# Fitting a nanobody to the helical face of a G39P-like domain

The surface covered by this nanobody was formed mainly by two helical stretches and the loop between them, with a hydrophobic patch in the middle and charged side chains around it. It belonged to the replicative helicase inhibitor G39P N-terminal domain-containing protein from Phascolarctobacterium. All structures and effects on binding were computed, not measured, and each verdict reflected a structure predictor's assessment of the interface.

Target sequence: MLKPYQTIGRALALFKAAGLAVPAYGEEEKRRLLDVWVQRYGALDSELFLKCSERLASGQRFPRFYDMDAALREEERVRSRRKEAAMPLAASVPVDYEGNRKRLRQLIERLTVRR

Starting nanobody: QVQLVESGGGLVQPGGSLRLSCVASGFSFEDDYVFEMGWFRQAPGKEREGLSRISSFLGDSTSYSDSVKGRFTISRDNAKNTVYLQMNSLKPEDTAVYYCARANYGRWSLDSIDYWGQGTQVTVSS

Computed backbone of the complex, before any changes:
């Protein structure tokens, strides 16, 4: 089982390696930064989180929670569209964009409450 | 499988130098940034004590115990997956078994080490 600290730590290190300014000085602040990101995203699917992390690493600043939450919402929207386009004709249904946003919102709320 | 293998121990005269190496396998320094690596030692009849640690998570960081500060230098080579301890100005009281260790970032203590090496003997004697 991949520990949440490894997944989240990899993303934060990716942001630094991409040249984004780390919002933490000294060891205590770095540990706190890791802890709060693990608290928020540690239960999220690792592949989804790392995919969004890679996209955010191309940005101009070290991602904040707002940036990651927006990236997660957009990636879920993209994946829903790909699933619909690949469906057999008999199984095709209209994409429920509001339902997809609700599911992502519920996941984000669950991670936030775990603080 | 995580393994830590020490080498470079031996017999040395007081005032001498040794360089210990710890080769890690089962994880990569380049890919797995949330670990701290470092060194402990245990002299006969004494408790194992921490000497030095190194981390590259979100920037390089090192620390040393007061007993070795200024004499020992920890370093790492990510391409070789290896951590070093350069030990200078060795004294008889540095005689001990030296252990490489790994811990999760922020958890550097004897009770929080998740992997140990087998140990390498360092003897400082006339």
């Amino acid at each position: 089982m991949l520990k949440p600290y490894q997944t989240i730590g990899r993303a934060l290190a990716l942001f630094k390696a991409a040249g984004l300014a780390v919002p933490a000085y000294g060891e205590e602040e770095k540990r706190r930064l890791l802890d709060v990101w693990v608290q928020r995203y540690g239960a999220l699917d690792s592949e989804l989180f790392l995919k969004c992390s890679e996209r955010l690493a191309s940005g101009q600043r070290f991602p904040r929670f707002y940036d990651m939450d927006a990236a997660l919402r957009e990636e879920e929207r993209v994946r829903s569209r790909r699933k619909e386009a690949a469906m057999p004709l008999a199984a095709s249904v209209p994409v429920d964009y509001e339902g997809n946003r609700k599911r992502l919102r519920q996941l984000i709320e669950r991670l936030t409450v775990r603080r | 499988q995580v393994q830590l293998v020490e080498s470079g121990g031996g017999l040395v005269q007081p005032g001498g130098s040794l360089r210990l190496s710890c080769v890690a396998s089962g994880f990569s320094f380049e890919d797995d940034y949330v670990f701290e690596m470092g060194w402990f030692r245990q002299a006969p009849g004494k408790e194992r004590e921490g000497l030095s640690r190194i981390s590259s998570f979100l920037g390089d960081s090192t620390s040393y115990s007061d007993s070795v500060k200024g004499r020992f230098t920890i370093s790492r080579d990510n391409a070789k997956n290896t951590v070093y301890l350069q030990m200078n100005s060795l004294k008889p009281e540095d005689t001990a078994v030296y252990y490489c260790a790994r811990a999760n970032y922020g958890r550097w203590s004897l009770d929080s080490i998740d992997y140990w090496g087998q140990g390498t003997q360092v003897t400082v004697s006339s």

Residues were numbered sequentially along each chain, not by an antibody scheme. At the start, the nanobody's Phe57 and Leu58 in CDR2 covered a target patch that included Gly9, Leu12, Val22 and Leu34. CDR1 lay along the target's Gly9, Arg10 and Ala13, while Tyr105 in CDR3 met its Glu27, Lys30 and Arg31. Each variant was made from, and compared with, the best design so far, called the reference.

## The CDR2 tip and the first target helix

L58W enlarged a CDR2 leucine that nestled among the target's Leu12, Lys16, Val22 and Lys30 and made a backbone hydrogen bond to Lys30. The change was predicted to be severely damaging. The variant could not be placed reliably on the target, which suggested that a broad, rigid indole did not fit where leucine had.

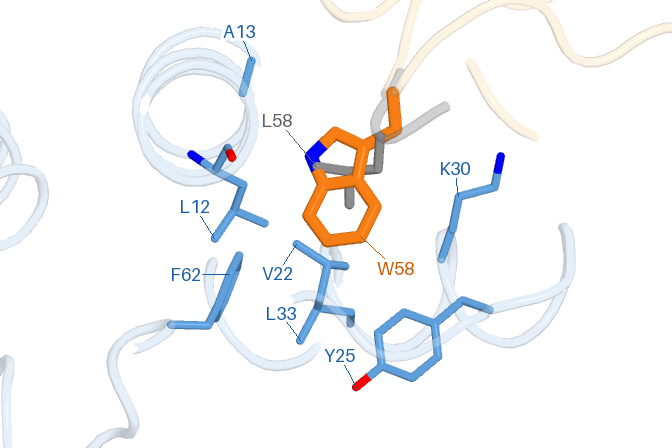
L58W is shown near target Leu12, Val22 and Lys30, with the old side chain gray, the new one orange and target residues blue. Here and below, any dashes link polar atoms that lie close in one sampled model; the discussion ignores those that don't recur across predictions.

V34S put a small polar residue in CDR1, where valine rested against the target's Gly9. Predicted binding was weaker, and the starting design remained the reference. No dependable pose emerged. Glycine leaves a shallow hollow on a helix, and serine was probably less suited than valine to covering it.

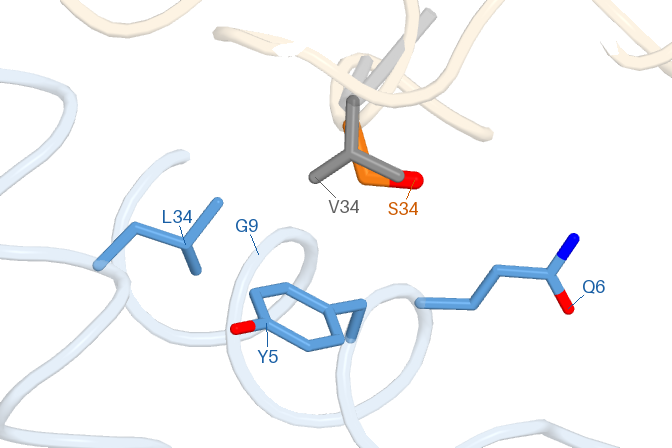
V34S is shown beside target Tyr5, Gln6, Gly9 and Leu34.

V34A + N104L shortened the same valine over the target's Gly9 and replaced a CDR3 asparagine that had no consistent contact. Together the changes were expected to help, and this variant became the reference.

Leu104 now lay against the target's Leu2 and Tyr5, whereas Ala34 only grazed Tyr5, Gly9 and Leu34. Elsewhere, the nanobody's Arg107 gained a salt bridge to target Asp35, and its Phe57 and Gly59 lost backbone hydrogen bonds to target Lys30. Added hydrophobic coverage was a plausible reason for the gain, although this variant could not separate the two changes.

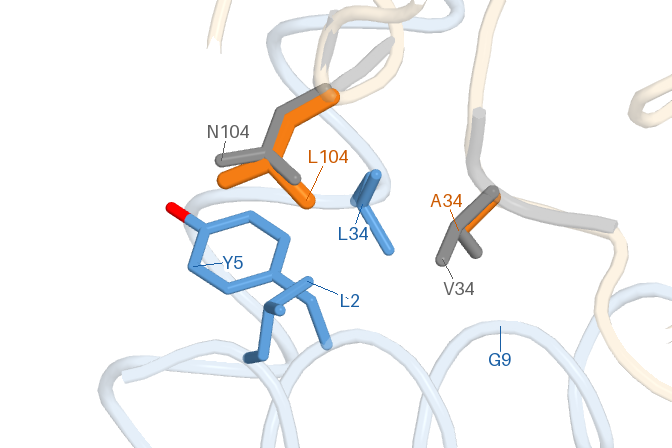
V34A + N104L is shown with target Leu2, Tyr5, Gly9 and Leu34, with the old binder laid onto the new pose.

## CDR1 and the surroundings of target Arg31

R53A + G106D removed a CDR2 arginine that formed a salt bridge with the target's Glu27 and replaced a CDR3 glycine that brushed its Arg31. Predicted binding was sharply reduced, so neither change was kept. The model found no convincing placement. Losing a positive charge while adding a negative one may have been costly near the target's Glu27 and Asp35, but the pair left each change's share unknown.

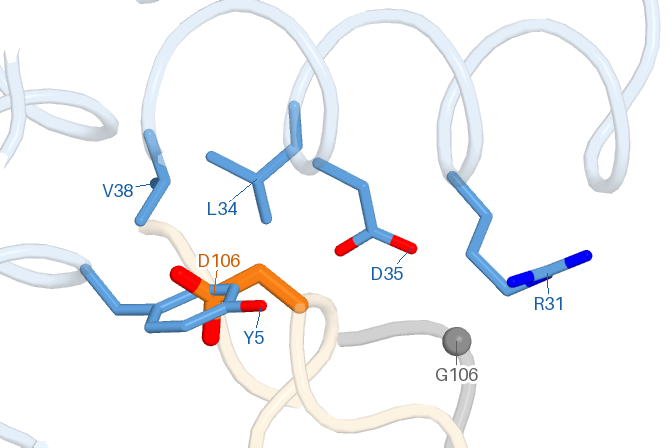
G106D from R53A + G106D is shown near target Arg31, Leu34 and Asp35, with the variant laid onto the earlier design's pose.

Y33T exchanged a CDR1 tyrosine that leaned on the target's Ala13 for a compact, branched residue. This was predicted to be beneficial and was carried forward. Thr33 made only glancing contact with target Gly9 and Ala13, while the nanobody's Phe35 gained packing against target Leu2. Removing the ring may have let CDR1 settle more comfortably, since threonine's own contacts offered little explanation.

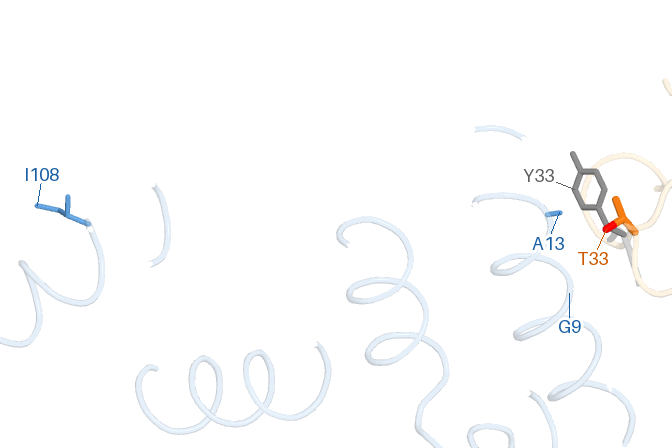
Y33T is shown next to target Gly9 and Ala13.

M37E introduced a charge at a CDR1 methionine that had no lasting contact with the target. It was expected to hurt considerably, and methionine stayed.

Glu37 did not engage the target either, yet the interface shifted. The nanobody's Thr33 and Phe57 gained hydrogen bonds, its Leu58 traded target Lys16 for Tyr25, and its Ser61 lost a hydrogen bond to target Glu27. These mixed shifts did not explain so large an effect. One possibility was that glutamate disturbed the nanobody's own packing beneath the loop.

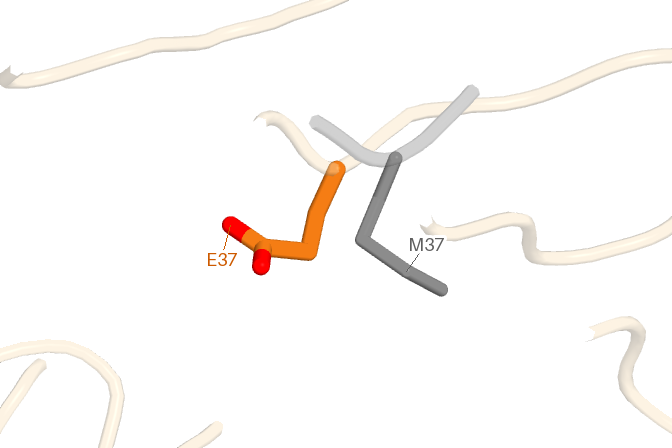
M37E is shown with no target residue close enough to be drawn.

G106D, now on its own, replaced the glycine that skimmed the target's Arg31. The change was predicted to be strongly deleterious and was dropped. Asp106 pressed against Arg31 without forming a salt bridge, and the nanobody's Asp32 gained a hydrogen bond to target Gln6. The new carboxylate may have been poorly compensated so close to the target's Asp35. A nearby arginine is no guarantee that a site suits an acid.

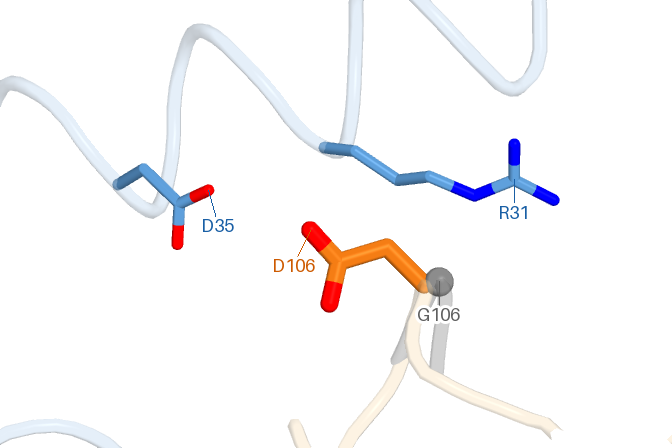
G106D is shown with target Arg31 and Asp35.

## The CDR2 rim and the central patch

G59Q added a long polar side chain to a CDR2 glycine in light contact with the target's Lys16 and Lys30. Predicted binding was much weaker, leaving the reference as it was. The pose was too uncertain for contacts to be read. Glycine permits tight turns and close approach, and the loop probably needed one or both.

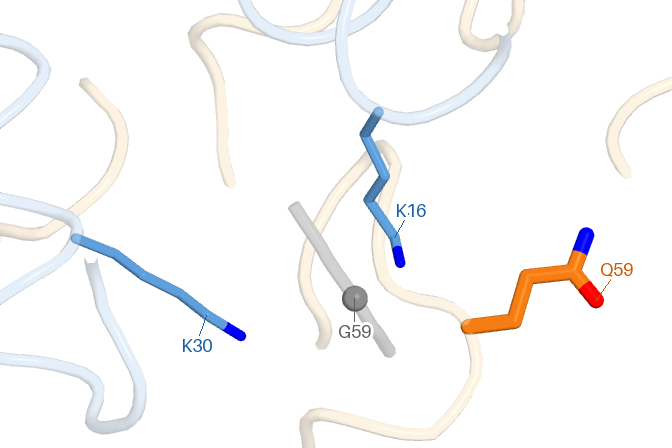
G59Q is shown near target Lys16 and Lys30, with the variant laid onto the earlier design's pose.

S61R replaced the CDR2 serine that hydrogen-bonded to the target's Glu27. It was predicted to be highly damaging and was not retained. Arg61 packed against Glu27 and formed a salt bridge with it, but also approached the target's positive Lys30. Meanwhile, the nanobody's Glu36 came close to target Glu27. These like-charge encounters probably outweighed the new ion pair.

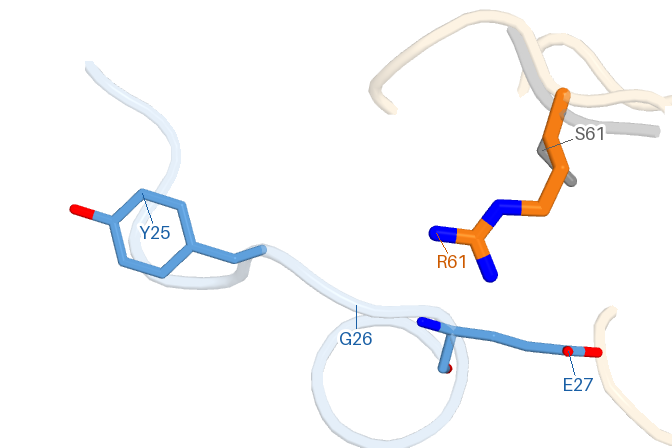
S61R is shown beside target Tyr25, Gly26 and Glu27.

A34V returned valine to CDR1, where the reference's alanine by now rested on the target's Leu34. Predicted binding was improved, and the variant became the reference.

Val34 reached both Gly9 and Leu34 of the target, although the nanobody's Phe35 lost its packing on target Leu2. Valine seemed to fill this shallow site better than alanine or serine. The reversal also implied that N104L had supplied the benefit of V34A + N104L, with the caveat that Y33T had since altered the loop.

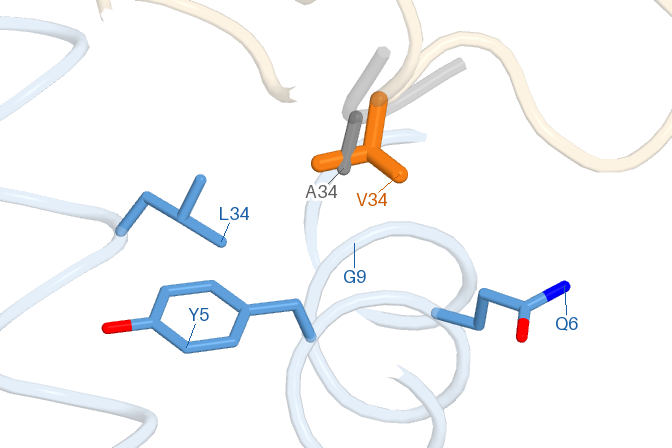
A34V is shown among target Tyr5, Gln6, Gly9 and Leu34.

## The CDR3 side of the interface

G106S placed a small, uncharged side chain on the glycine at the edge of the target's Arg31. The change was predicted to be neutral, so glycine remained.

Ser106 packed against and hydrogen-bonded to target Glu27 and Arg31. The nanobody's Arg107 no longer sat close to that arginine, but its Asp31 lost a backbone hydrogen bond to target Arg10. Gains and losses may have cancelled. Since serine fitted, aspartate's problem was more likely its charge or greater size than a strict need for glycine.

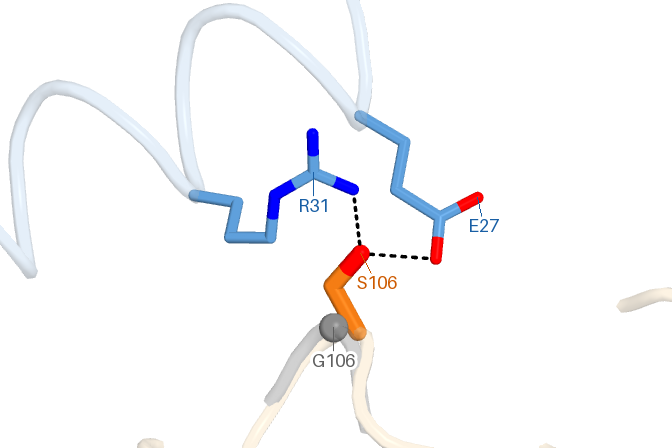
G106S is shown with target Glu27 and Arg31.

R107S removed an arginine that paired with the target's Asp35 while lying near its positively charged Arg31. Predicted binding was essentially unchanged, and the reference stood. Ser107 hydrogen-bonded to Arg31, and the nanobody's Tyr105 exchanged its hydrogen bond to target Glu27 for a backbone one to Arg31. Relief from repulsion, together with the new bonds, plausibly made up for the lost salt bridge.

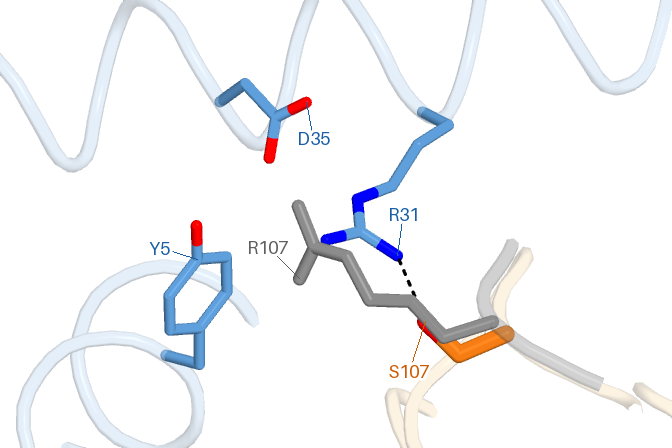
R107S is shown near target Tyr5, Arg31 and Asp35.

D114Q swapped an aspartate that scarcely reached the target's Leu2 for a longer, uncharged residue. It was predicted to be tolerated but offered no clear advantage and was not adopted. Gln114 made fuller contact with Leu2, apparently too peripheral a gain to matter.

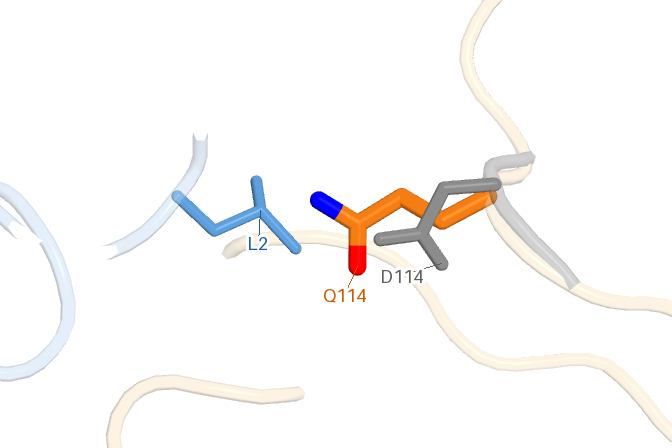
D114Q is shown beside target Leu2.

Y105L replaced the tyrosine that lay across the target's Glu27, Lys30 and Arg31 and hydrogen-bonded to Glu27. This was expected to hurt, and tyrosine was kept.

Leu105 still packed against Lys30 and Arg31 and added a backbone hydrogen bond to Arg31, but no longer engaged Glu27. The nanobody's Arg107 also lost its salt bridge to target Asp35, and new CDR1 contacts with target Gln6 and Leu2 did not compensate. Tyrosine probably suited this site because its ring can cover the hydrocarbon stems of charged residues while its hydroxyl serves as a polar partner.

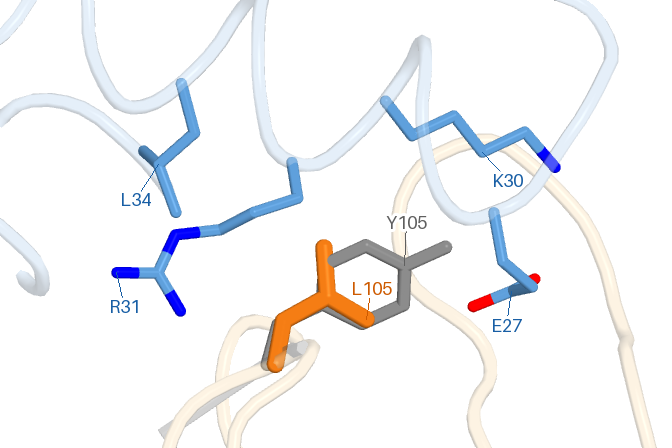
Y105L is shown with target Glu27, Lys30, Arg31 and Leu34.

## Target Arg10 and the Leu12 patch

D32K + L58I reversed the charge of the CDR1 aspartate paired with the target's Arg10 and reshaped the leucine lodged among its Leu12, Lys16, Val22 and Lys30. Predicted binding was greatly reduced, and the variant was set aside. No trustworthy pose was obtained. Lysine could have repelled Arg10, and isoleucine's branch near the backbone could have spoiled the fit, but neither change was tested alone.

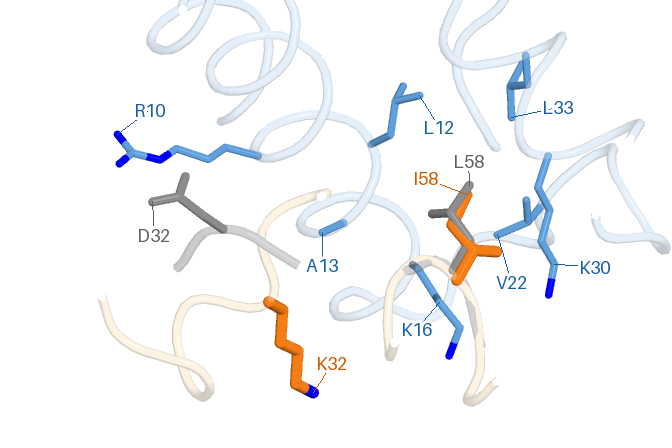
D32K + L58I is shown with target Arg10, Leu12, Lys16, Val22 and Lys30.

## The interface as a whole

The best design was the reference established by A34V, which differed from the start only by Y33T + N104L. Its predicted binding was far stronger than that of the starting nanobody, and its interface was modelled with confidence.

Final nanobody: QVQLVESGGGLVQPGGSLRLSCVASGFSFEDDTVFEMGWFRQAPGKEREGLSRISSFLGDSTSYSDSVKGRFTISRDNAKNTVYLQMNSLKPEDTAVYYCARALYGRWSLDSIDYWGQGTQVTVSS

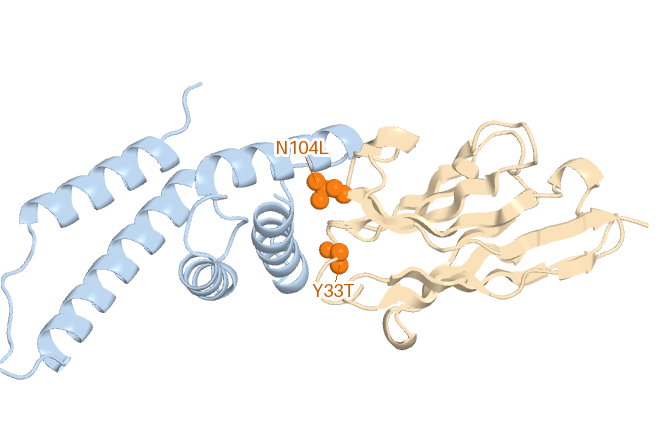
The whole final complex is shown with the target pale blue, the binder pale orange and the side chains of Y33T + N104L as orange spheres.

The predictions favored a closely fitted hydrophobic center, with the nanobody's Val34 over target Gly9 and Leu34, Phe57 and Leu58 around target Leu12, and Leu104 extending the coverage to target Leu2 and Tyr5. Around it, the favored design kept an acid at nanobody position 32 for target Arg10, and Arg53, Ser61 and Tyr105 as partners for target Glu27. Compact nanobody residues fared best at the margins: threonine at 33, glycine at 59, and glycine or serine at 106. Positions 107 and 114 accepted the uncharged polar replacements tried.

On the nanobody, the predictions argued against tryptophan at 58, long side chains at 59 and 61, shrinking Val34, trading Tyr105 for leucine, and acids at 37 or 106. Added hydrogen bonds or salt bridges were not enough by themselves to improve predicted binding. Because acids and bases sat side by side on this target, a new charge had to be weighed against all of its neighbors.